A minibinder against an Atopobiaceae CopG domain-containing protein

The starting design is an 80-residue minibinder that rests its second and third helices against a mostly helical surface of the target, a ribbon-helix-helix CopG domain-containing protein from Atopobiaceae. All structures and binding effects described here, however plausible, are computed rather than measured.

Target sequence: MGRYTSRFELRLGEGDERALRDAAARFGMGRAELVRTLVRAAAQSDAGDAGQVLVDPRTAVRIERDVRSLGYLLNQCAHALNGIAKSCREQEVDPAALAEALEGVRWDLAAVSEGARAVQEGLGRLAGRQALRMRP

Starting design: MFSKFKKLKLDPKQEADAQEFTFLVIEVLKKAQGDRKFSKELITEIASVVFNVIMKANGVEATEEEKEEFIKDFLKIFFN

Predicted complex (target, then binder):
Amino acid sequence: MGRYTSRFELRLGEGDERALRDAAARFGMGRAELVRTLVRAAAQSDAGDAGQVLVDPRTAVRIERDVRSLGYLLNQCAHALNGIAKSCREQEVDPAALAEALEGVRWDLAAVSEGARAVQEGLGRLAGRQALRMRP
Amino acid sequence: MFSKFKKLKLDPKQEADAQEFTFLVIEVLKKAQGDRKFSKELITEIASVVFNVIMKANGVEATEEEKEEFIKDFLKIFFN
Repeated sequence: MGRYTSRFELRLGEGDERALRDAAARFGMGRAELVRTLVRAAAQSDAGDAGQVLVDPRTAVRIERDVRSLGYLLNQCAHALNGIAKSCREQEVDPAALAEALEGVRWDLAAVSEGARAVQEGLGRLAGRQALRMRP
Repeated sequence: MFSKFKKLKLDPKQEADAQEFTFLVIEVLKKAQGDRKFSKELITEIASVVFNVIMKANGVEATEEEKEEFIKDFLKIFFN
């Protein structure tokens, strides 16, 4: 089953074709993927003054994935900590179980810290490449 | 509590991570106890486990004196 079921044909002048090729190379993607990315970005932009188009969609996808993963890890931390809190309120604290739960929280929190650093690095890469500006 | 981690020879990242973890545990336990006061003995046991987890995660060996000082500071922050 094909991922893309619609076809659109666009004629490009030699200068436009070169610009598209160069932009695709600069952003590390194929021309078709670049065009799809720009269309999605334009559709999601505010129609106000200047729209900003995401210039590195692979980095942007990685950031979105990393943020989703952070949410999962934080939920795991909250679940484990709520379990510890329950054990404390019920006065049924098993030291071995407590240690295992706290090791998990520490590991997940460290993973959150690493994920946050990766997101910050990805955002720095996007800022360094400058977003494409779409003029009205 | 900041000074106790510096005495344990943690680098700045290890210290920041350990502090974040420790304060998170303290805040959760404070909220969980509400008006019902958790015993000093329970909080001491938890502090001991927290210390051991931090040392294990960072590959740092500590003396019993260092552990006792950490527990004392943990209790002071928790019950203050």

On binder helix 2, Glu20, Phe21, Leu24, Val28 and Ala32 together cover target Leu81, Ala85, Leu102, Val105, Arg106 and Leu109. Binder Phe38, in the connecting loop, lies against target Cys88 and Arg89. On binder helix 3, Leu42, Ile46, Val49, Val53 and Ala57 run along the target from Cys88 and Val93 to Arg106, and Lys56 forms a salt bridge with target Glu103. All mutations are in the binder, and each variant is made from and compared with the current lead, initially this design.

(1) p.Phe21Val/p.Leu29Met/p.Arg36Glu/p.Val53Gln scores far below the starting design. No reliable binding pose emerges. Shrinking Phe21 and making Val53 polar could both weaken packing around target Leu102 and Arg106, but the four mutations cannot be judged separately.

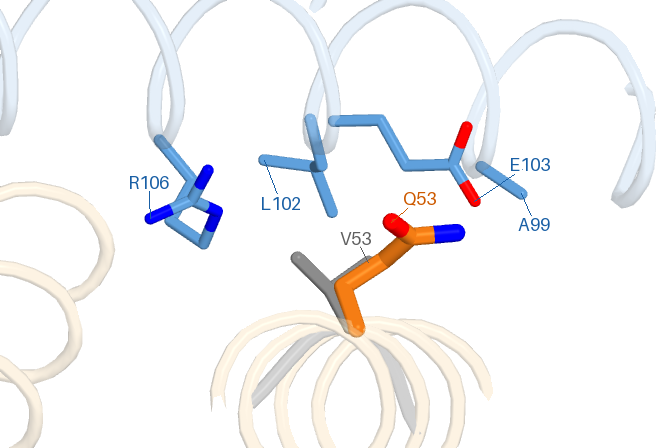
p.Val53Gln overlaid on the earlier pose near target Ala99, Leu102, Glu103 and Arg106, with the old side chain gray, the new one orange and target residues blue. Dashes in these pictures mark polar contacts in a single prediction; some don't hold up in repeat predictions, and the text doesn't count them.

(2) p.Leu24Glu/p.Leu29Pro/p.Val50Leu/p.Val53Ala is expected to be a much weaker binder. Its placement on the target is uncertain. Glutamate brings a charge to a position that met target Leu81 and Leu109, and proline may disrupt helix 2, though neither effect is isolated here.

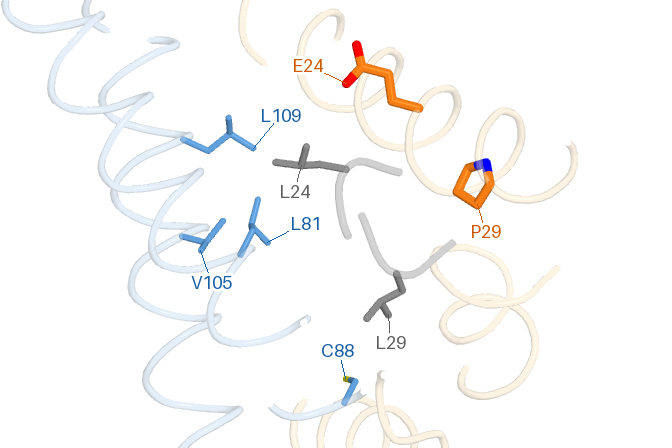
p.Leu24Glu and p.Leu29Pro overlaid on the earlier pose near target Leu81, Cys88, Val105 and Leu109.

(3) With p.Val49Ile, predicted affinity rises, and the variant becomes the current lead. Isoleucine touches the same target residues as valine (Leu98, Ala99 and Leu102), and its extra carbon probably fills this nonpolar patch better. Elsewhere, binder Glu45 gains contact with target Pro95, while binder Lys13 comes close to the similarly charged target Arg117.

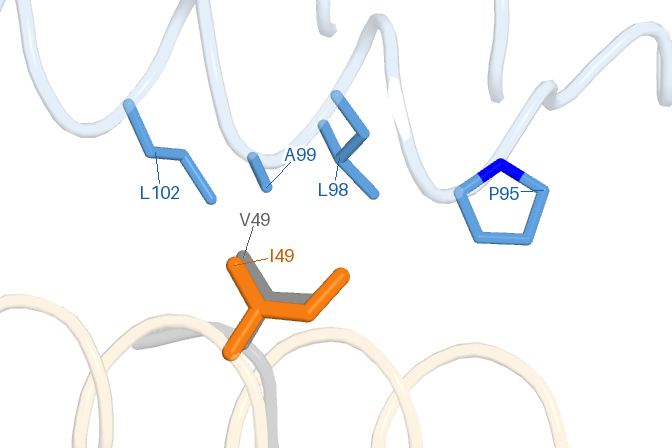
p.Val49Ile with target Pro95, Leu98, Ala99 and Leu102.

(4) p.Leu24Lys ranks far lower than the current lead. The original leucine sits against target Leu81 and Leu109, whereas the variant has no dependable pose. Placing a charged group among these leucines is the likely cost.

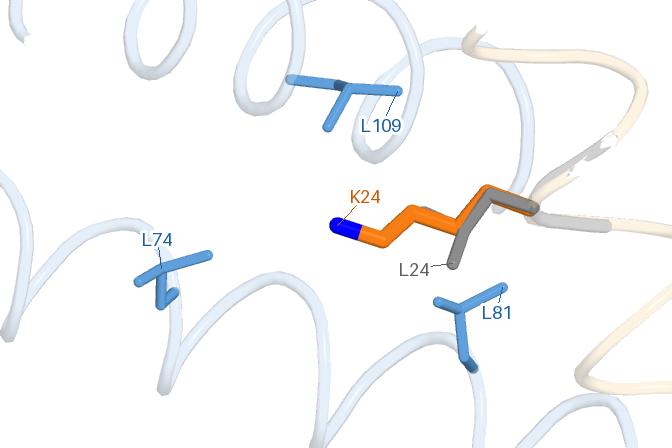
p.Leu24Lys overlaid on the earlier pose near target Leu74, Leu81 and Leu109.

(5) p.Val28Lys is predicted to destabilize the complex greatly. Lysine keeps valine's contact with target Leu81 and also reaches Ala78, but binder Glu20 loses a hydrogen bond to target Ser113 and binder Glu45 leaves target Pro95. A long, charged side chain seems to fit poorly here and may shift the binder as a whole.

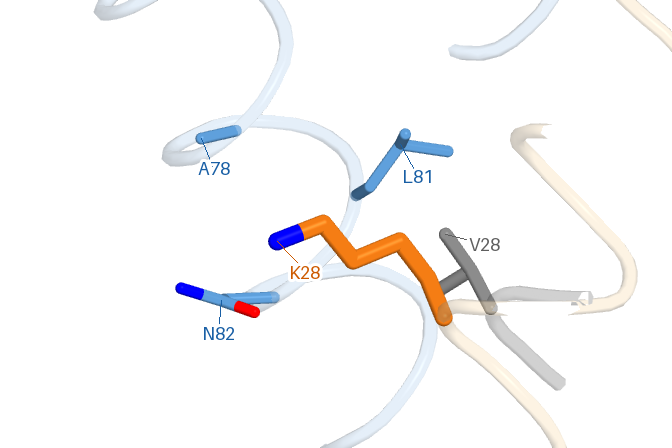
p.Val28Lys with target Ala78, Leu81 and Asn82.

(6) Predicted affinity falls sharply with p.Arg36Trp. The modelled binder no longer settles in a clear position. Arg36 lies in the loop and only grazes target Arg89, so its contacts do not explain a loss this large.

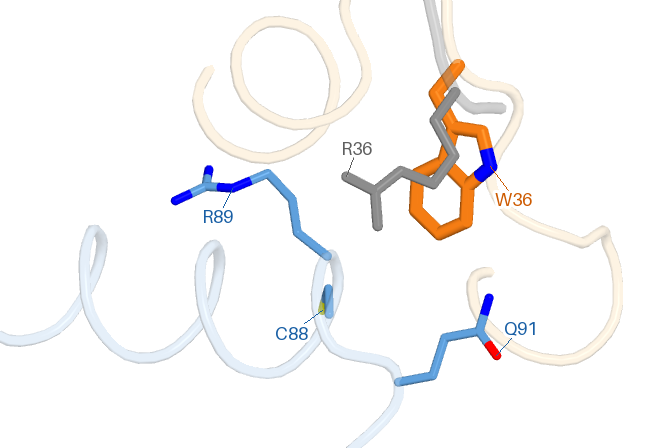
p.Arg36Trp overlaid on the earlier pose near target Cys88, Arg89 and Gln91.

(7) p.Asp17Ser/p.Phe38Met/p.Ile49Asn/p.Ala57Trp scores far below the current lead. No trustworthy pose is available to inspect. Asparagine puts a polar amide where Ile49 met target Leu98, Ala99 and Leu102, tryptophan may crowd target Arg106, and methionine removes the ring beside target Cys88 and Arg89. Any of these could contribute.

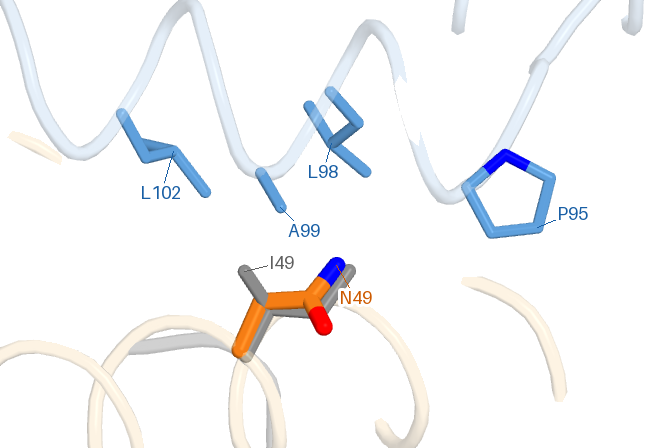
p.Ile49Asn overlaid on the earlier pose near target Pro95, Leu98, Ala99 and Leu102.

(8) p.Phe21Tyr/p.Leu29Tyr/p.Val53Phe/p.Ala57Gly ranks much lower. The arrangement of the complex is unresolved. The larger side chains at 21 and 53 may overfill the space along target Leu102 and Arg106, and glycine tends to loosen a helix, but the individual effects are unknown.

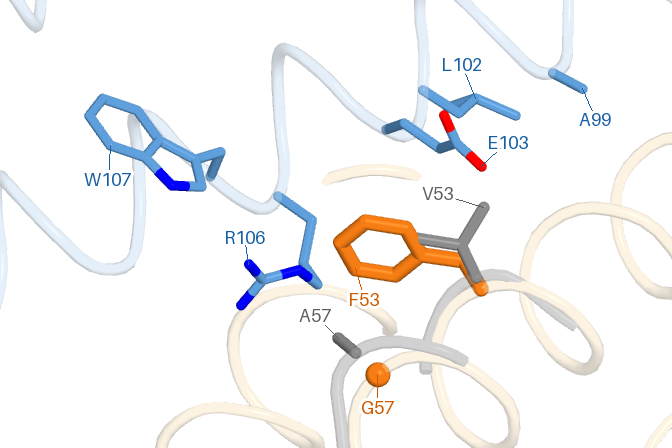
p.Val53Phe and p.Ala57Gly overlaid on the earlier pose near target Ala99, Leu102, Glu103, Arg106 and Trp107.

(9) p.Phe21Trp is expected to be a far weaker binder. In the current lead, phenylalanine nestles among target Leu102, Val105, Arg106 and Leu109; with tryptophan, no convincing pose is found. Both are aromatic, so the site appears selective for size and shape.

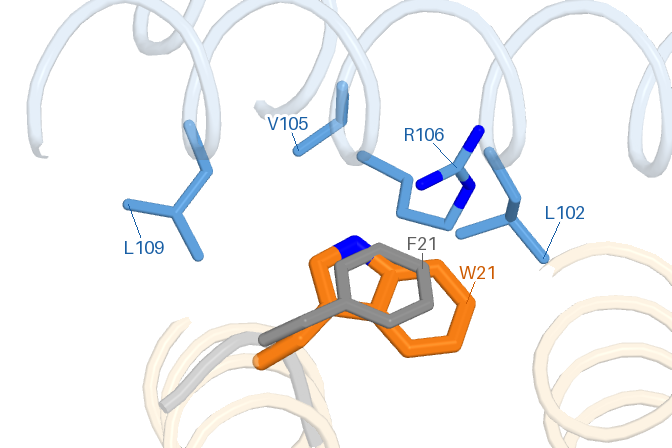
p.Phe21Trp overlaid on the earlier pose near target Leu102, Val105, Arg106 and Leu109.

(10) On its own, p.Leu24Glu is predicted to destabilize the complex severely. The packing against target Leu81 and Leu109 gives way to an undetermined pose. Together with variant 4, this suggests that position 24 accepts neither sign of charge, and that this mutation could by itself account for variant 2.

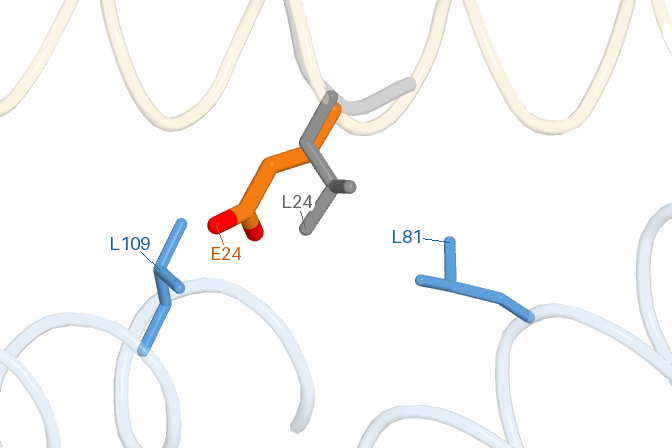
p.Leu24Glu overlaid on the earlier pose near target Leu81 and Leu109.

(11) p.Arg36Tyr scores far below the current lead. As with tryptophan, the pose is unreliable, and arginine's marginal contact with target Arg89 does not explain why. Arginine may help shape the binder's loop, although that is conjecture.

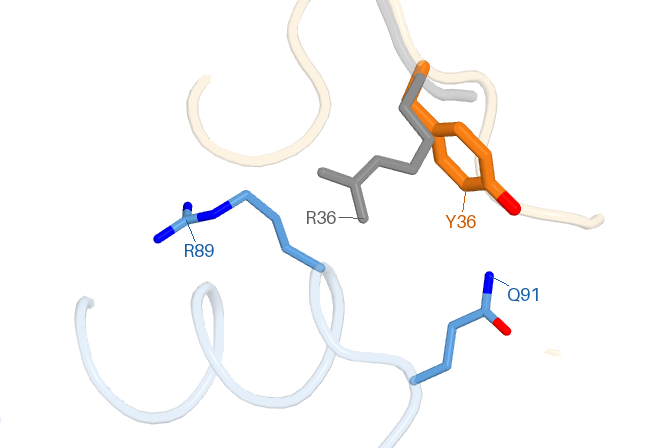
p.Arg36Tyr overlaid on the earlier pose near target Arg89 and Gln91.

(12) For p.Phe21Glu/p.Val28Ile/p.Leu29Phe/p.Val50Ile, predicted affinity falls steeply. The binder cannot be placed with confidence. A carboxylate in place of the ring among target Leu102, Val105 and Leu109 is a plausible cause, though added bulk at the other three positions may also matter.

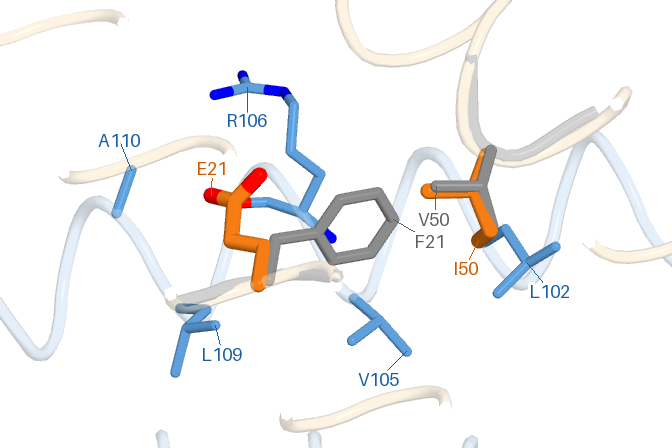
p.Phe21Glu and p.Val50Ile overlaid on the earlier pose near target Leu102, Val105, Arg106, Leu109 and Ala110.

(13) p.Ile49Ala ranks far lower. Alanine still touches target Leu98 but no longer reaches Ala99 or Leu102. Binder Val50 gains contact with target Leu102, while binder Glu45 loses target Pro95. The order of isoleucine, then valine, then alanine suggests that this patch rewards nonpolar volume over that range.

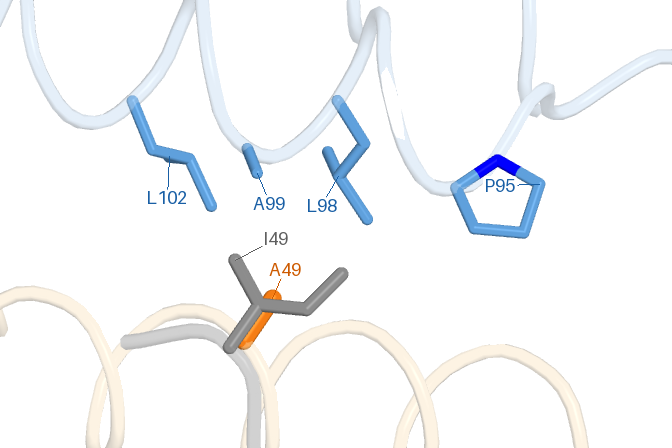
p.Ile49Ala with target Pro95, Leu98, Ala99 and Leu102.

(14) p.Asn58Asp is predicted to stabilize the complex and joins p.Val49Ile in the current lead. Asparagine had no consistent contact with the target, whereas aspartate forms a salt bridge with target Arg106. Neighboring binder Ala57 also gains contact with target Trp107. The two side chains are nearly the same size, so the benefit probably comes from the complementary charge.

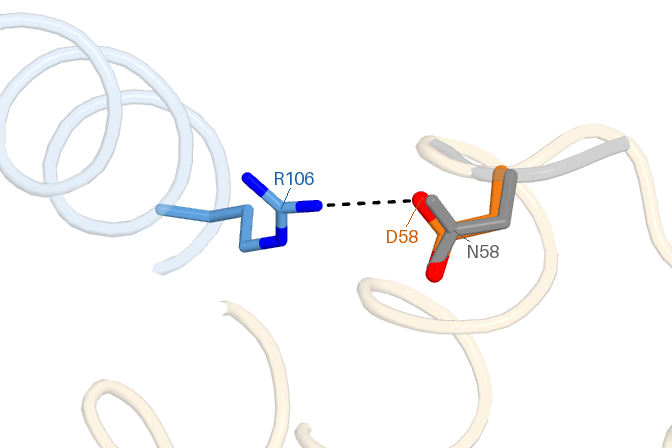
p.Asn58Asp with target Arg106.

(15) p.Phe21Val/p.Leu42Trp/p.Glu45Arg/p.Val53Ile is expected to be a much weaker binder. It yields no credible pose. As in variant 1, valine replaces the ring that lay on target Leu102, Val105 and Arg106. Extra bulk near target Cys88, a charge reversal near target Pro95 and a larger residue at 53 prevent assigning the loss to one mutation.

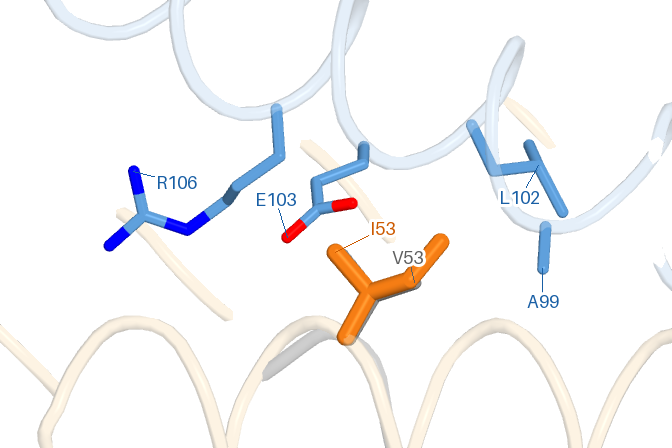
p.Val53Ile overlaid on the earlier pose near target Ala99, Leu102, Glu103 and Arg106.

(16) p.Glu20Trp/p.Val28Ala/p.Ala32Asn/p.Leu42Lys scores above the current lead and replaces it. Trp20 gives up glutamate's hydrogen bond to target Ser113 but extends the packing from target Leu109 to Leu74 and Val112, a nonpolar surface suited to a broad ring. Asn32 stays against target Ala85 and exchanges a backbone hydrogen bond with target Arg89 for a hydrogen bond to Asn82 and contact with Lys86. Ala28 and Lys42 retain target Leu81 and Cys88, respectively.

Elsewhere, binder Lys13 gains a salt bridge with target Glu114, binder Asp17 a hydrogen bond to target Ser113, and binder Phe21 contact with target Leu109. Binder Leu24 loses target Leu81, and binder Val25 and Ile49 lose target Leu102. The binder appears to settle a little differently, and no single mutation can be credited.

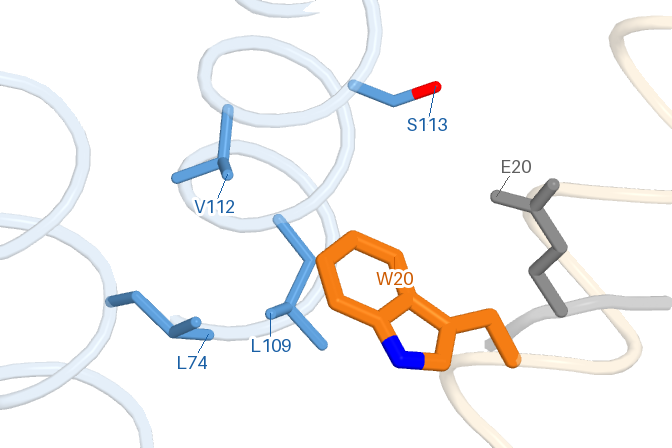
p.Glu20Trp with target Leu74, Leu109, Val112 and Ser113.

(17) With p.Val53Met, predicted affinity falls. Methionine keeps target Leu102, Glu103 and Arg106 but loses Ala99. Binder Lys56 loses its packing and salt bridge with target Glu103, and binder Ala57 leaves target Arg106. Binder Lys42 gains hydrogen bonds to the backbone of target Cys88 and Gln91 and contact with Val93, evidently too little to compensate. The longer side chain may push the far end of helix 3 away.

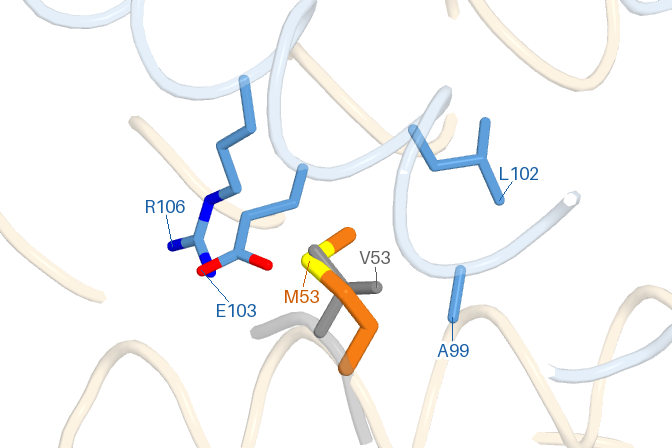
p.Val53Met with target Ala99, Leu102, Glu103 and Arg106.

The best design is variant 16, which carries p.Glu20Trp/p.Val28Ala/p.Ala32Asn/p.Leu42Lys/p.Val49Ile/p.Asn58Asp. It ranks far higher than the starting design, and its interface is predicted with confidence.

Final design: MFSKFKKLKLDPKQEADAQWFTFLVIEALKKNQGDRKFSKEKITEIASIVFNVIMKADGVEATEEEKEEFIKDFLKIFFN

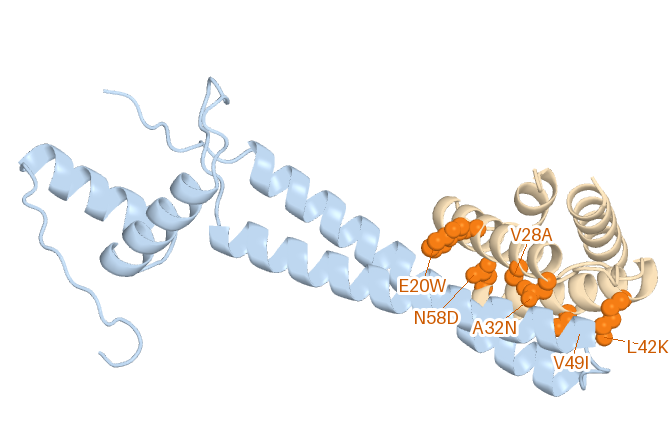
The final complex, with the target pale blue, the binder pale orange and side chains that differ from the start as orange spheres.

The predictions favor a closely fitted nonpolar center on the binder: phenylalanine at 21 among target Leu102, Val105, Arg106 and Leu109, leucine at 24 against target Leu109, isoleucine at 49 against target Pro95, Leu98 and Ala99, and compact valine at 53 beside target Leu102. Tryptophan at 20, alanine at 28, asparagine at 32 and lysine at 42 are favored as a set. Around this center, the modelled interface pairs complementary charges: binder Asp58 with target Arg106, binder Lys56 with target Glu103, and binder Lys13 with target Glu114. Of these, only Asp58 is tested by mutation.

The predictions disfavor either charge at binder position 24, lysine at 28, tryptophan at 21, alanine at 49 and methionine at 53. They also favor keeping binder Arg36 over an aromatic replacement, even though in the final design it lies near the positive charge of target Arg89, to whose backbone it hydrogen-bonds.